The starting design is an 80-residue minibinder directed at a bacterial restriction endonuclease. All structures and outcomes here are computed, so every statement about binding reflects a prediction and not a measurement.

Target sequence: MPSPQKAKGSNWERDVARFLTTLYGETFIRAPGSGAYVGGVNTKRKEILHEGQIRAFKGDIVPGQSFPKFNAECKSYKAFAFHRLLFPDPLPILEEWISQLMDVADPGDFNILIMKFNHIGKYIAVESKNNTKSKNYIDYWSNTTGSNWRVTNFEEFFSMNSELVKTLSAKH

Starting design: MNRFRVYIRETEDGIDVIIINLDFDIELSAKFADLKSVAEFLESFHLDVSRNKDNTLTVRKGDTETVVSAKDSEFEFELD

The predicted pose of the binder on its target:
Amino acid sequence: MPSPQKAKGSNWERDVARFLTTLYGETFIRAPGSGAYVGGVNTKRKEILHEGQIRAFKGDIVPGQSFPKFNAECKSYKAFAFHRLLFPDPLPILEEWISQLMDVADPGDFNILIMKFNHIGKYIAVESKNNTKSKNYIDYWSNTTGSNWRVTNFEEFFSMNSELVKTLSAKH
Amino acid sequence: MNRFRVYIRETEDGIDVIIINLDFDIELSAKFADLKSVAEFLESFHLDVSRNKDNTLTVRKGDTETVVSAKDSEFEFELD
């Protein structure tokens, strides 16, 4: 049985998958992960199969057929304090999430961190090299990747970049 | 104690905001479409920010109060 925090993370992943499915007209689904009990009654069998499938799936979202290079990490959290980005604390919360995203990335992937902060908002972080469009953004240097990332509003990002995301996520 | 310096500069493309933690020389750069968004961002640093009718911000921290223009301004503040 997932904890309340894990259940909230699963809901955010499903919400993102549904949003992307509507946006692109292709099926995006939440990746089977530690939620190996999805749809099953045999816990042992489901866990074994999903552990093997988890190694085959990367990120939190199984993307639509046109999006084989789409690598996403979805995070839901109670609070975010942007001022923490200005402190030398090892691996601020954003660095930890970037590390998790990049641990499963393959060369040529489009890597996207999809964040929800309860009662605050929803945000996107992508590598600056992707040259995404935004009117409201924060530039962030990631020590984990040695590169610049751009944080912007979720709705603004997809309203301005939906075709670019498809292009960057396509087979190369 | 951490001392911060904020730079605000309005351009044709929006409002650039740079914040520096002076004690660790760590910098954050941002761009916003309007002054409302700048005010909301500064509030995430525990500042009390009000928008004025003359396209300025009143920024308060503790007993200090600073009026800044979106066009070209700088100010400092401290966090514990």

The binder lays its third strand alongside a target strand, with S29, K31 and the adjoining loop residue A33 forming backbone hydrogen bonds to target D139, Y137 and K135, respectively. Beside this pairing, binder F4, I19, I26, L28 and F45 surround target L86, at the end of a short helix, and binder N21 hydrogen-bonds to its backbone. Binder L28, A30 and F41 cover target I138, while F24 rests on target P88.

Each trial modifies the parent sequence, the best design up to that point. Residues numbered above 80 always belong to the target.

## Trial 1: I19M and K31I

For I19M with K31I, the predicted outcome is a large loss of affinity. In the parent, I19 touches target L86, and K31 pairs with Y137 while lying against it. The variant cannot be placed reliably on the target, so contacts cannot show which change is responsible. Neither is kept.

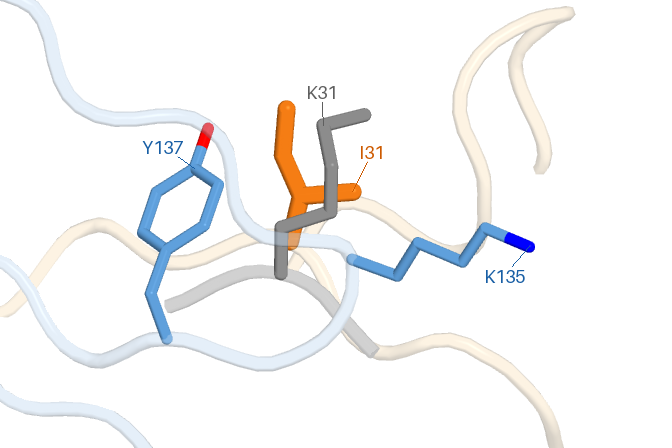
K31I near target K135 and Y137, with the variant overlaid on the parent's pose, the old side chain gray, the new one orange and target residues blue. Here and below, any dashes link polar atoms that lie close in one sampled model; the text goes by what most predictions agree on, which may be fewer bonds.

## Trial 2: I26Y and A33L

The I26Y, A33L variant is predicted to bind worse and is dropped. Y26 retains the contacts with target L86, F87 and P88 and adds a hydrogen bond to the L85 backbone. L33 touches K135 but no longer pairs with its backbone, and binder S44 loses its hydrogen bond to H83. Fraying at the end of the strand pairing may outweigh the added contacts.

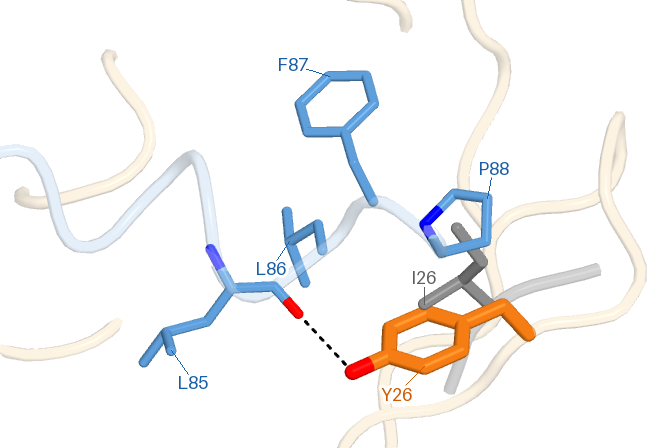
I26Y beside target L85, L86, F87 and P88.

## Trial 3: K31H

K31H tightens the binder's predicted hold on the target and is carried forward. Like the lysine, H31 pairs with the backbone of target Y137 and lies against that residue. Neighbouring F32 now reaches N136, although the S44 hydrogen bond to H83 disappears. A compact imidazole ring plausibly settles against the tyrosine better than a long, flexible lysine does.

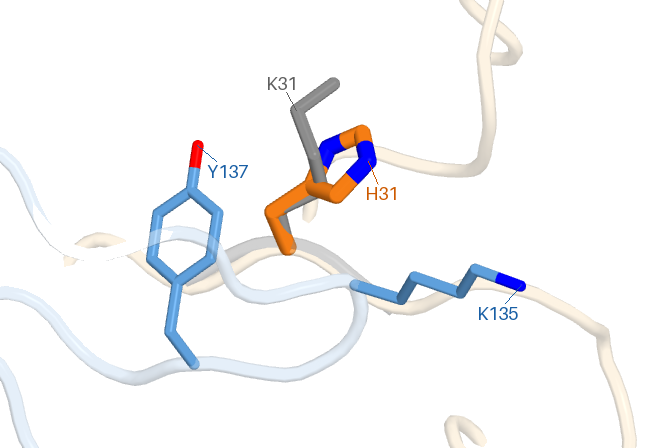
K31H beside target K135 and Y137.

## Trial 4: E27D and H46F

With E27D and H46F, predicted binding is essentially flat, and the parent stays. Either acid at position 27 only grazes target L86. F46, in a loop, meets H83 more fully than the histidine did, without evident benefit.

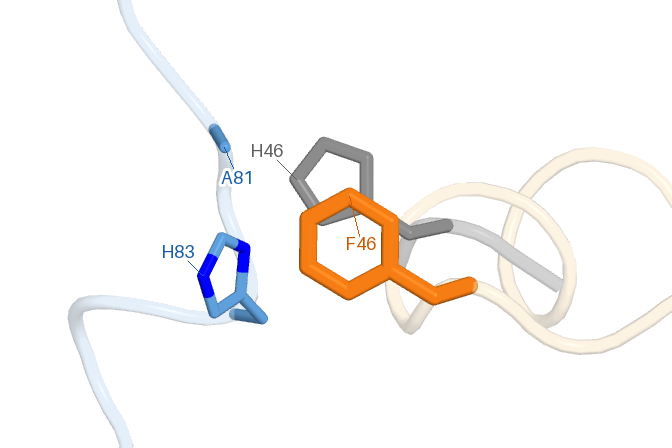
H46F near target A81 and H83.

## Trial 5: I19W and N21Q

The I19W, N21Q variant is modelled as binding far less tightly than the parent and is discarded. Both new residues touch target L86, but Q21 lacks the hydrogen bond that N21 made to its backbone, and binder F4 loses F87. The longer amide may overshoot its partner, and the bulky indole may crowd the pocket around L86.

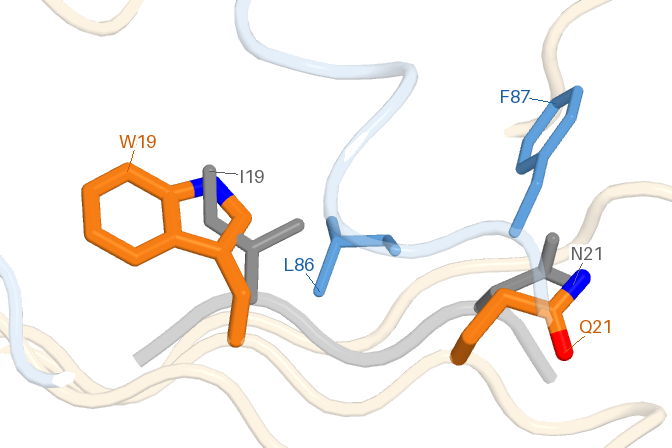
N21Q and I19W beside target L86 and F87.

## Trial 6: A30V and F45Y

For A30V with F45Y, the prediction is a large loss of affinity, and neither is retained. V30 still touches target I138, and Y45 still touches H83 and L86. However, binder F41 comes away from I138, and L79, which lies against H83 in the parent, loses that contact. Extra methyl groups or an added hydroxyl may be too much for this closely fitted region.

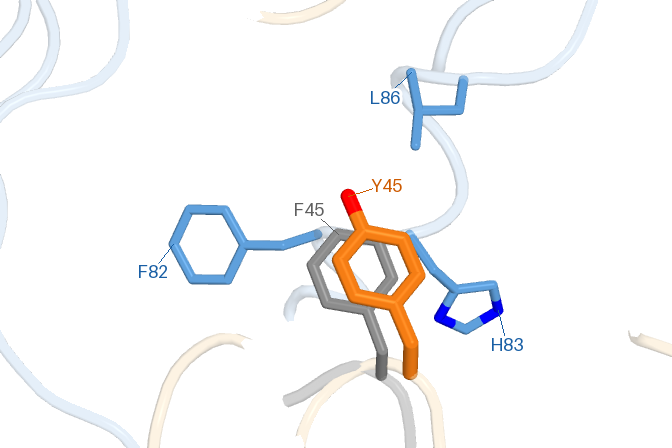
F45Y among target F82, H83 and L86.

## Trial 7: E27Q and S44D

The E27Q, S44D variant shows no appreciable predicted gain or loss and is set aside. Position 27 stays marginal. Whereas S44 only brushed the target helix, D44 contacts A81 and F82 and hydrogen-bonds to the backbone of F82 and H83. The cost of stripping water from a carboxylate may offset these bonds.

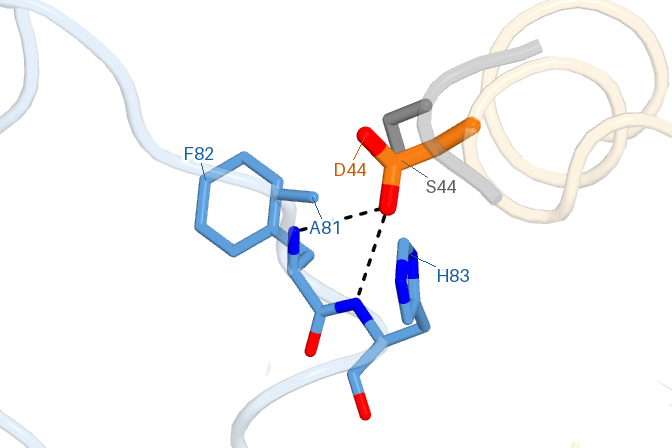
S44D beside target A81, F82 and H83.

## Trial 8: F24W and E27Q

F24W with E27Q leaves the predicted hold about as it was, so the parent is unchanged. W24 rests on target P88 as F24 did, and Q27 again just skims L86. Either aromatic ring appears adequate to cover the proline.

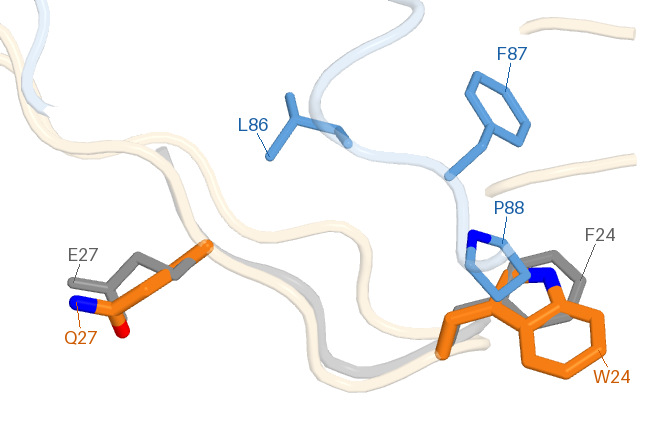
F24W and E27Q near target L86, F87 and P88.

## Trial 9: F4L and S37K

With F4L and S37K, predicted binding is up, and both enter the parent. L4 keeps target L86 but gives up F87. In the binder's first helix, S37 hydrogen-bonds to N136 in the parent, whereas K37 lies against that residue. The lysine's long chain may cover this target loop better, but the contributions of the two changes are not separated.

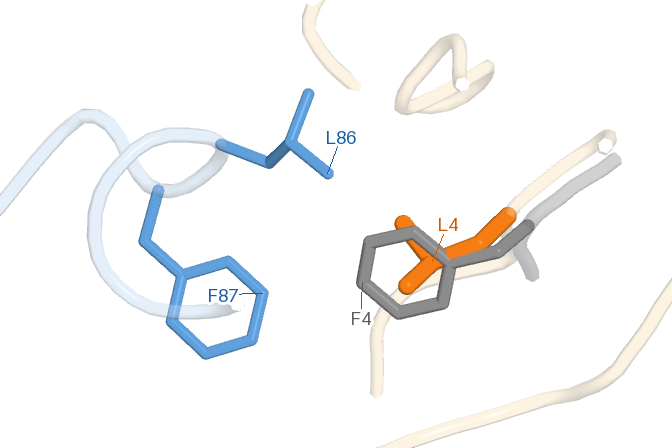
F4L beside target L86 and F87.

## Trial 10: F45K

The F45K variant is predicted to bind far less tightly than the parent and is rejected. F45 sits against target H83 and L86, whereas K45 finds no stable partner, and binder H46 also loses H83. This lone change suggests that the target helix needs hydrophobic cover here, which a charged side chain cannot supply.

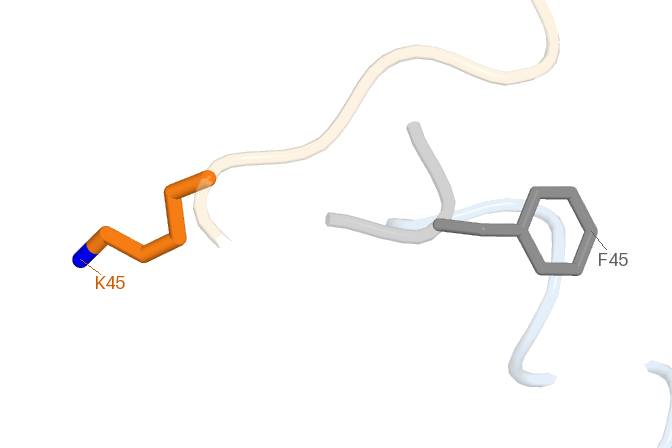
F45K with the old binder overlaid on the new pose, where no target residue is close enough to be drawn.

## Trial 11: H31K and K37S

For H31K with K37S, the predicted outcome is a loss of affinity, so H31 and K37 remain. Both changes restore starting residues. K31 preserves the pairing with target Y137, while S37 makes only slight contact with N136. The result agrees with the histidine preference of trial 3, and reduced coverage of N136 may add to the loss.

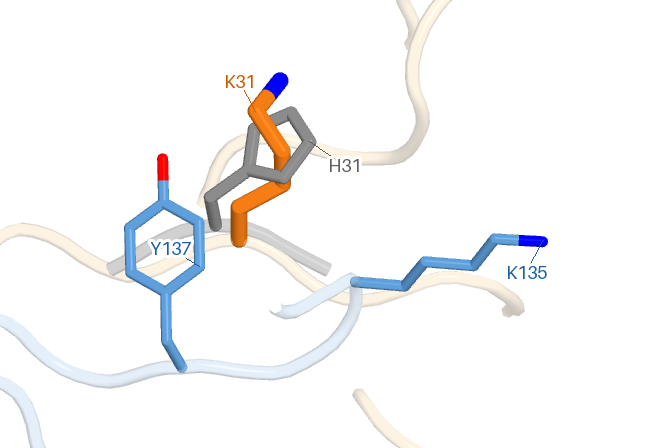
H31K beside target K135 and Y137.

## Trial 12: L4F and L79F

The L4F, L79F variant is predicted to bind about as well as the parent and is not adopted. F4 regains target F87, and F79, on the binder's last strand, touches F87 as well as H83. Binder H46 loses H83. More aromatic contact with F87 brings no net advantage in this combination.

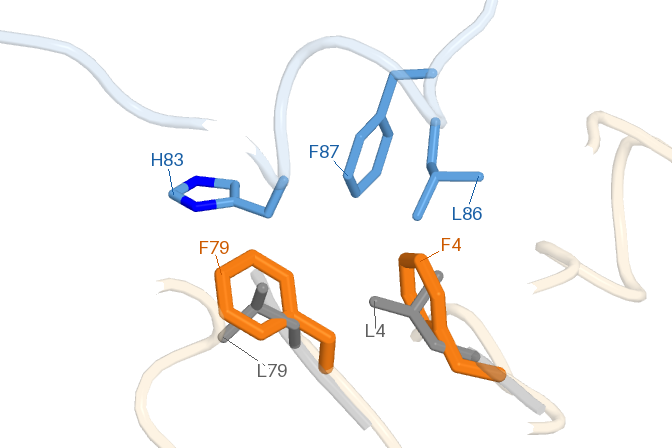
L79F and L4F around target H83, L86 and F87.

## Trial 13: F24I and H31W

F24I with H31W leaves the predicted hold far looser, and both are dropped. The changes remove the ring over target P88 and enlarge the ring beside Y137. Either could be disruptive, but no dependable bound arrangement emerges from which to judge.

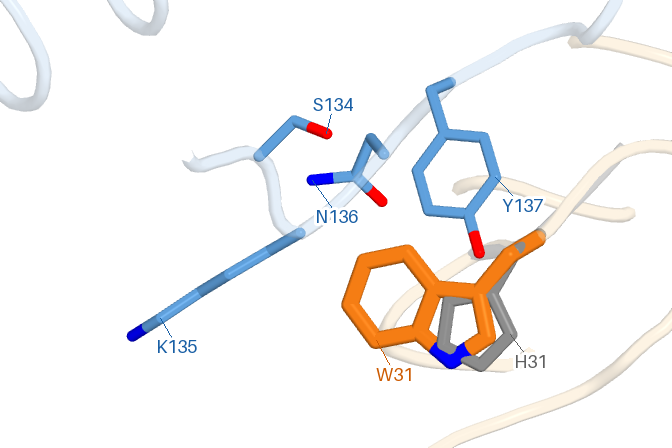
H31W near target S134, K135, N136 and Y137, with the variant overlaid on the parent's pose.

## Trial 14: L28A and H31K

With L28A and H31K, predicted binding is sharply down, and the parent stands. L28 bridges target L85, L86 and I138, but A28 reaches only L86. K31 keeps the pairing with Y137. Because H31K accompanied a milder loss in trial 11, the gap left between the target's helix and strand probably accounts for much of this one.

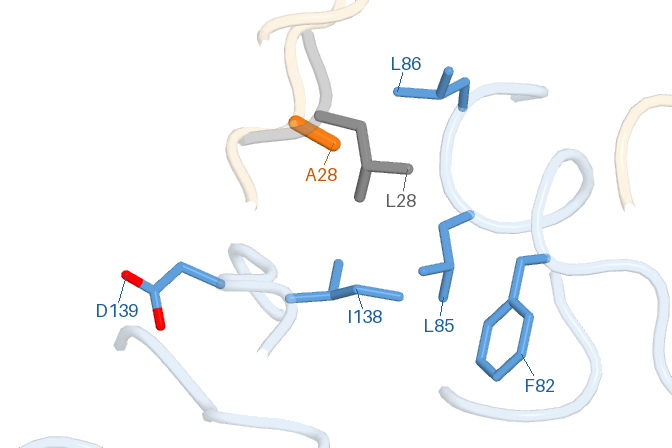
L28A facing target F82, L85, L86, I138 and D139.

## Trial 15: S29P and L79I

The S29P, L79I variant is predicted to bind more tightly and becomes the parent. Proline has no backbone NH, but its carbonyl can still accept a hydrogen bond, and P29 keeps the pairing with target D139 while adding contact with that residue. I79 holds H83 and also reaches F87, as binder H46 loses H83. A stiffer strand or a better fit at position 79 could explain the gain.

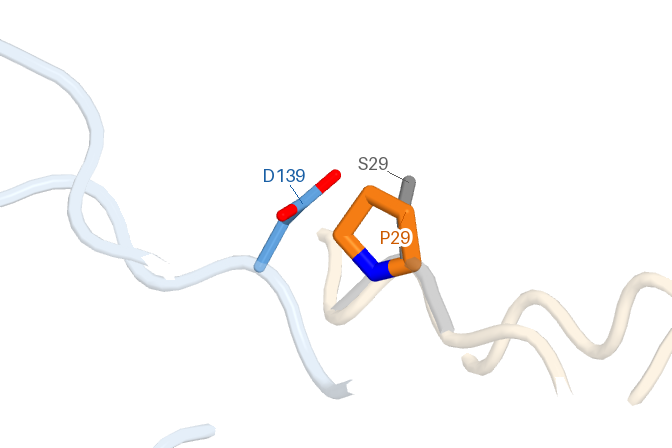
S29P beside target D139.

## Trial 16: N2S and I19V

For N2S with I19V, the predicted outcome is a gain of affinity, and both are carried forward. S2 touches target F87 and V19 touches L86, just as their predecessors did. Slightly smaller side chains may let the binder seat more closely, though the contacts themselves do not explain the improvement.

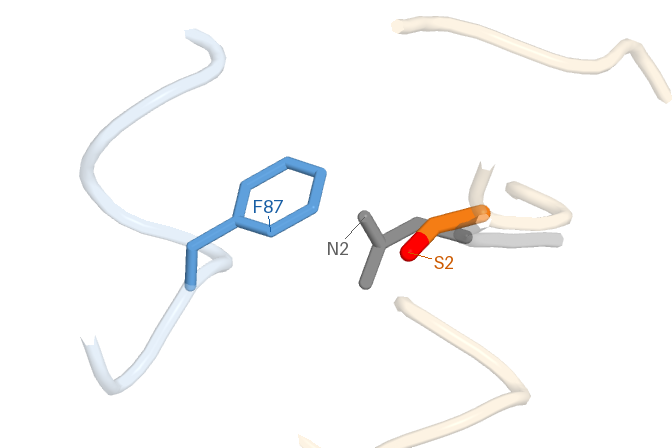
N2S beside target F87.

## Trial 17: V19A and F32Y

The V19A, F32Y variant is predicted to bind far worse and is dropped. A19 still touches target L86, and Y32 still touches N136, so the contacts give no clear cause. Alanine may underfill the pocket, or the tyrosine hydroxyl may be poorly accommodated.

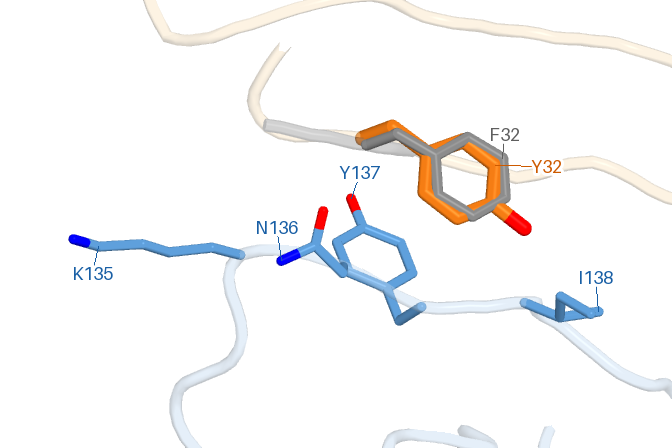
F32Y near target K135, N136, Y137 and I138.

## The final design and the target's preferences

The best design comes from trial 16 and carries N2S, F4L, I19V, S29P, K31H, S37K and L79I. Its interface is modelled with confidence, and its predicted binding is far better than that of the starting design.

Final design: MSRLRVYIRETEDGIDVIVINLDFDIELPAHFADLKKVAEFLESFHLDVSRNKDNTLTVRKGDTETVVSAKDSEFEFEID

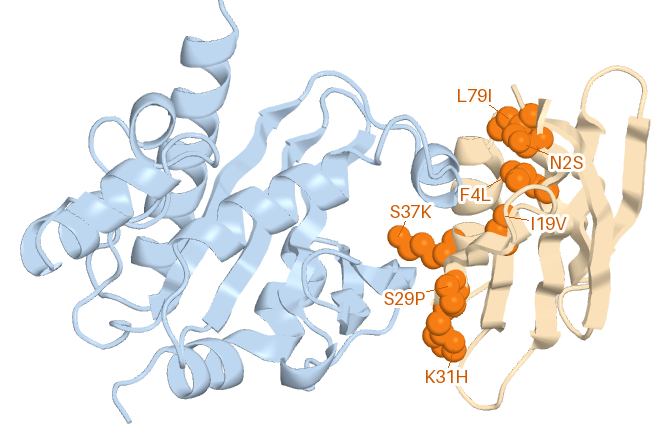
The final complex, with the target pale blue, the binder pale orange and side chains that differ from the start shown as orange spheres.

The predictions favor a binder that pairs its backbone with target K135, Y137 and D139 through positions 33, 31 and 29. Histidine is preferred to lysine at 31, and proline is accommodated at 29. K37 and F32 cover target N136.

They also favor a closely fitted hydrophobic surface over target L86 and I138, with phenylalanine at binder position 45, leucine at 28 and a modest branched residue at 19. N21 supplies a hydrogen bond to the L86 backbone, an aromatic ring at 24 covers P88, and I79 meets H83 and F87. Position 27 appears tolerant, and extra contacts from 44 or 46 bring no predicted benefit.

The clearest thing to avoid is lysine in place of F45. On the weaker evidence of paired changes, the predictions also disfavor shrinking L28, lengthening N21, enlarging A30 or A33, and placing very large or very small side chains at 19.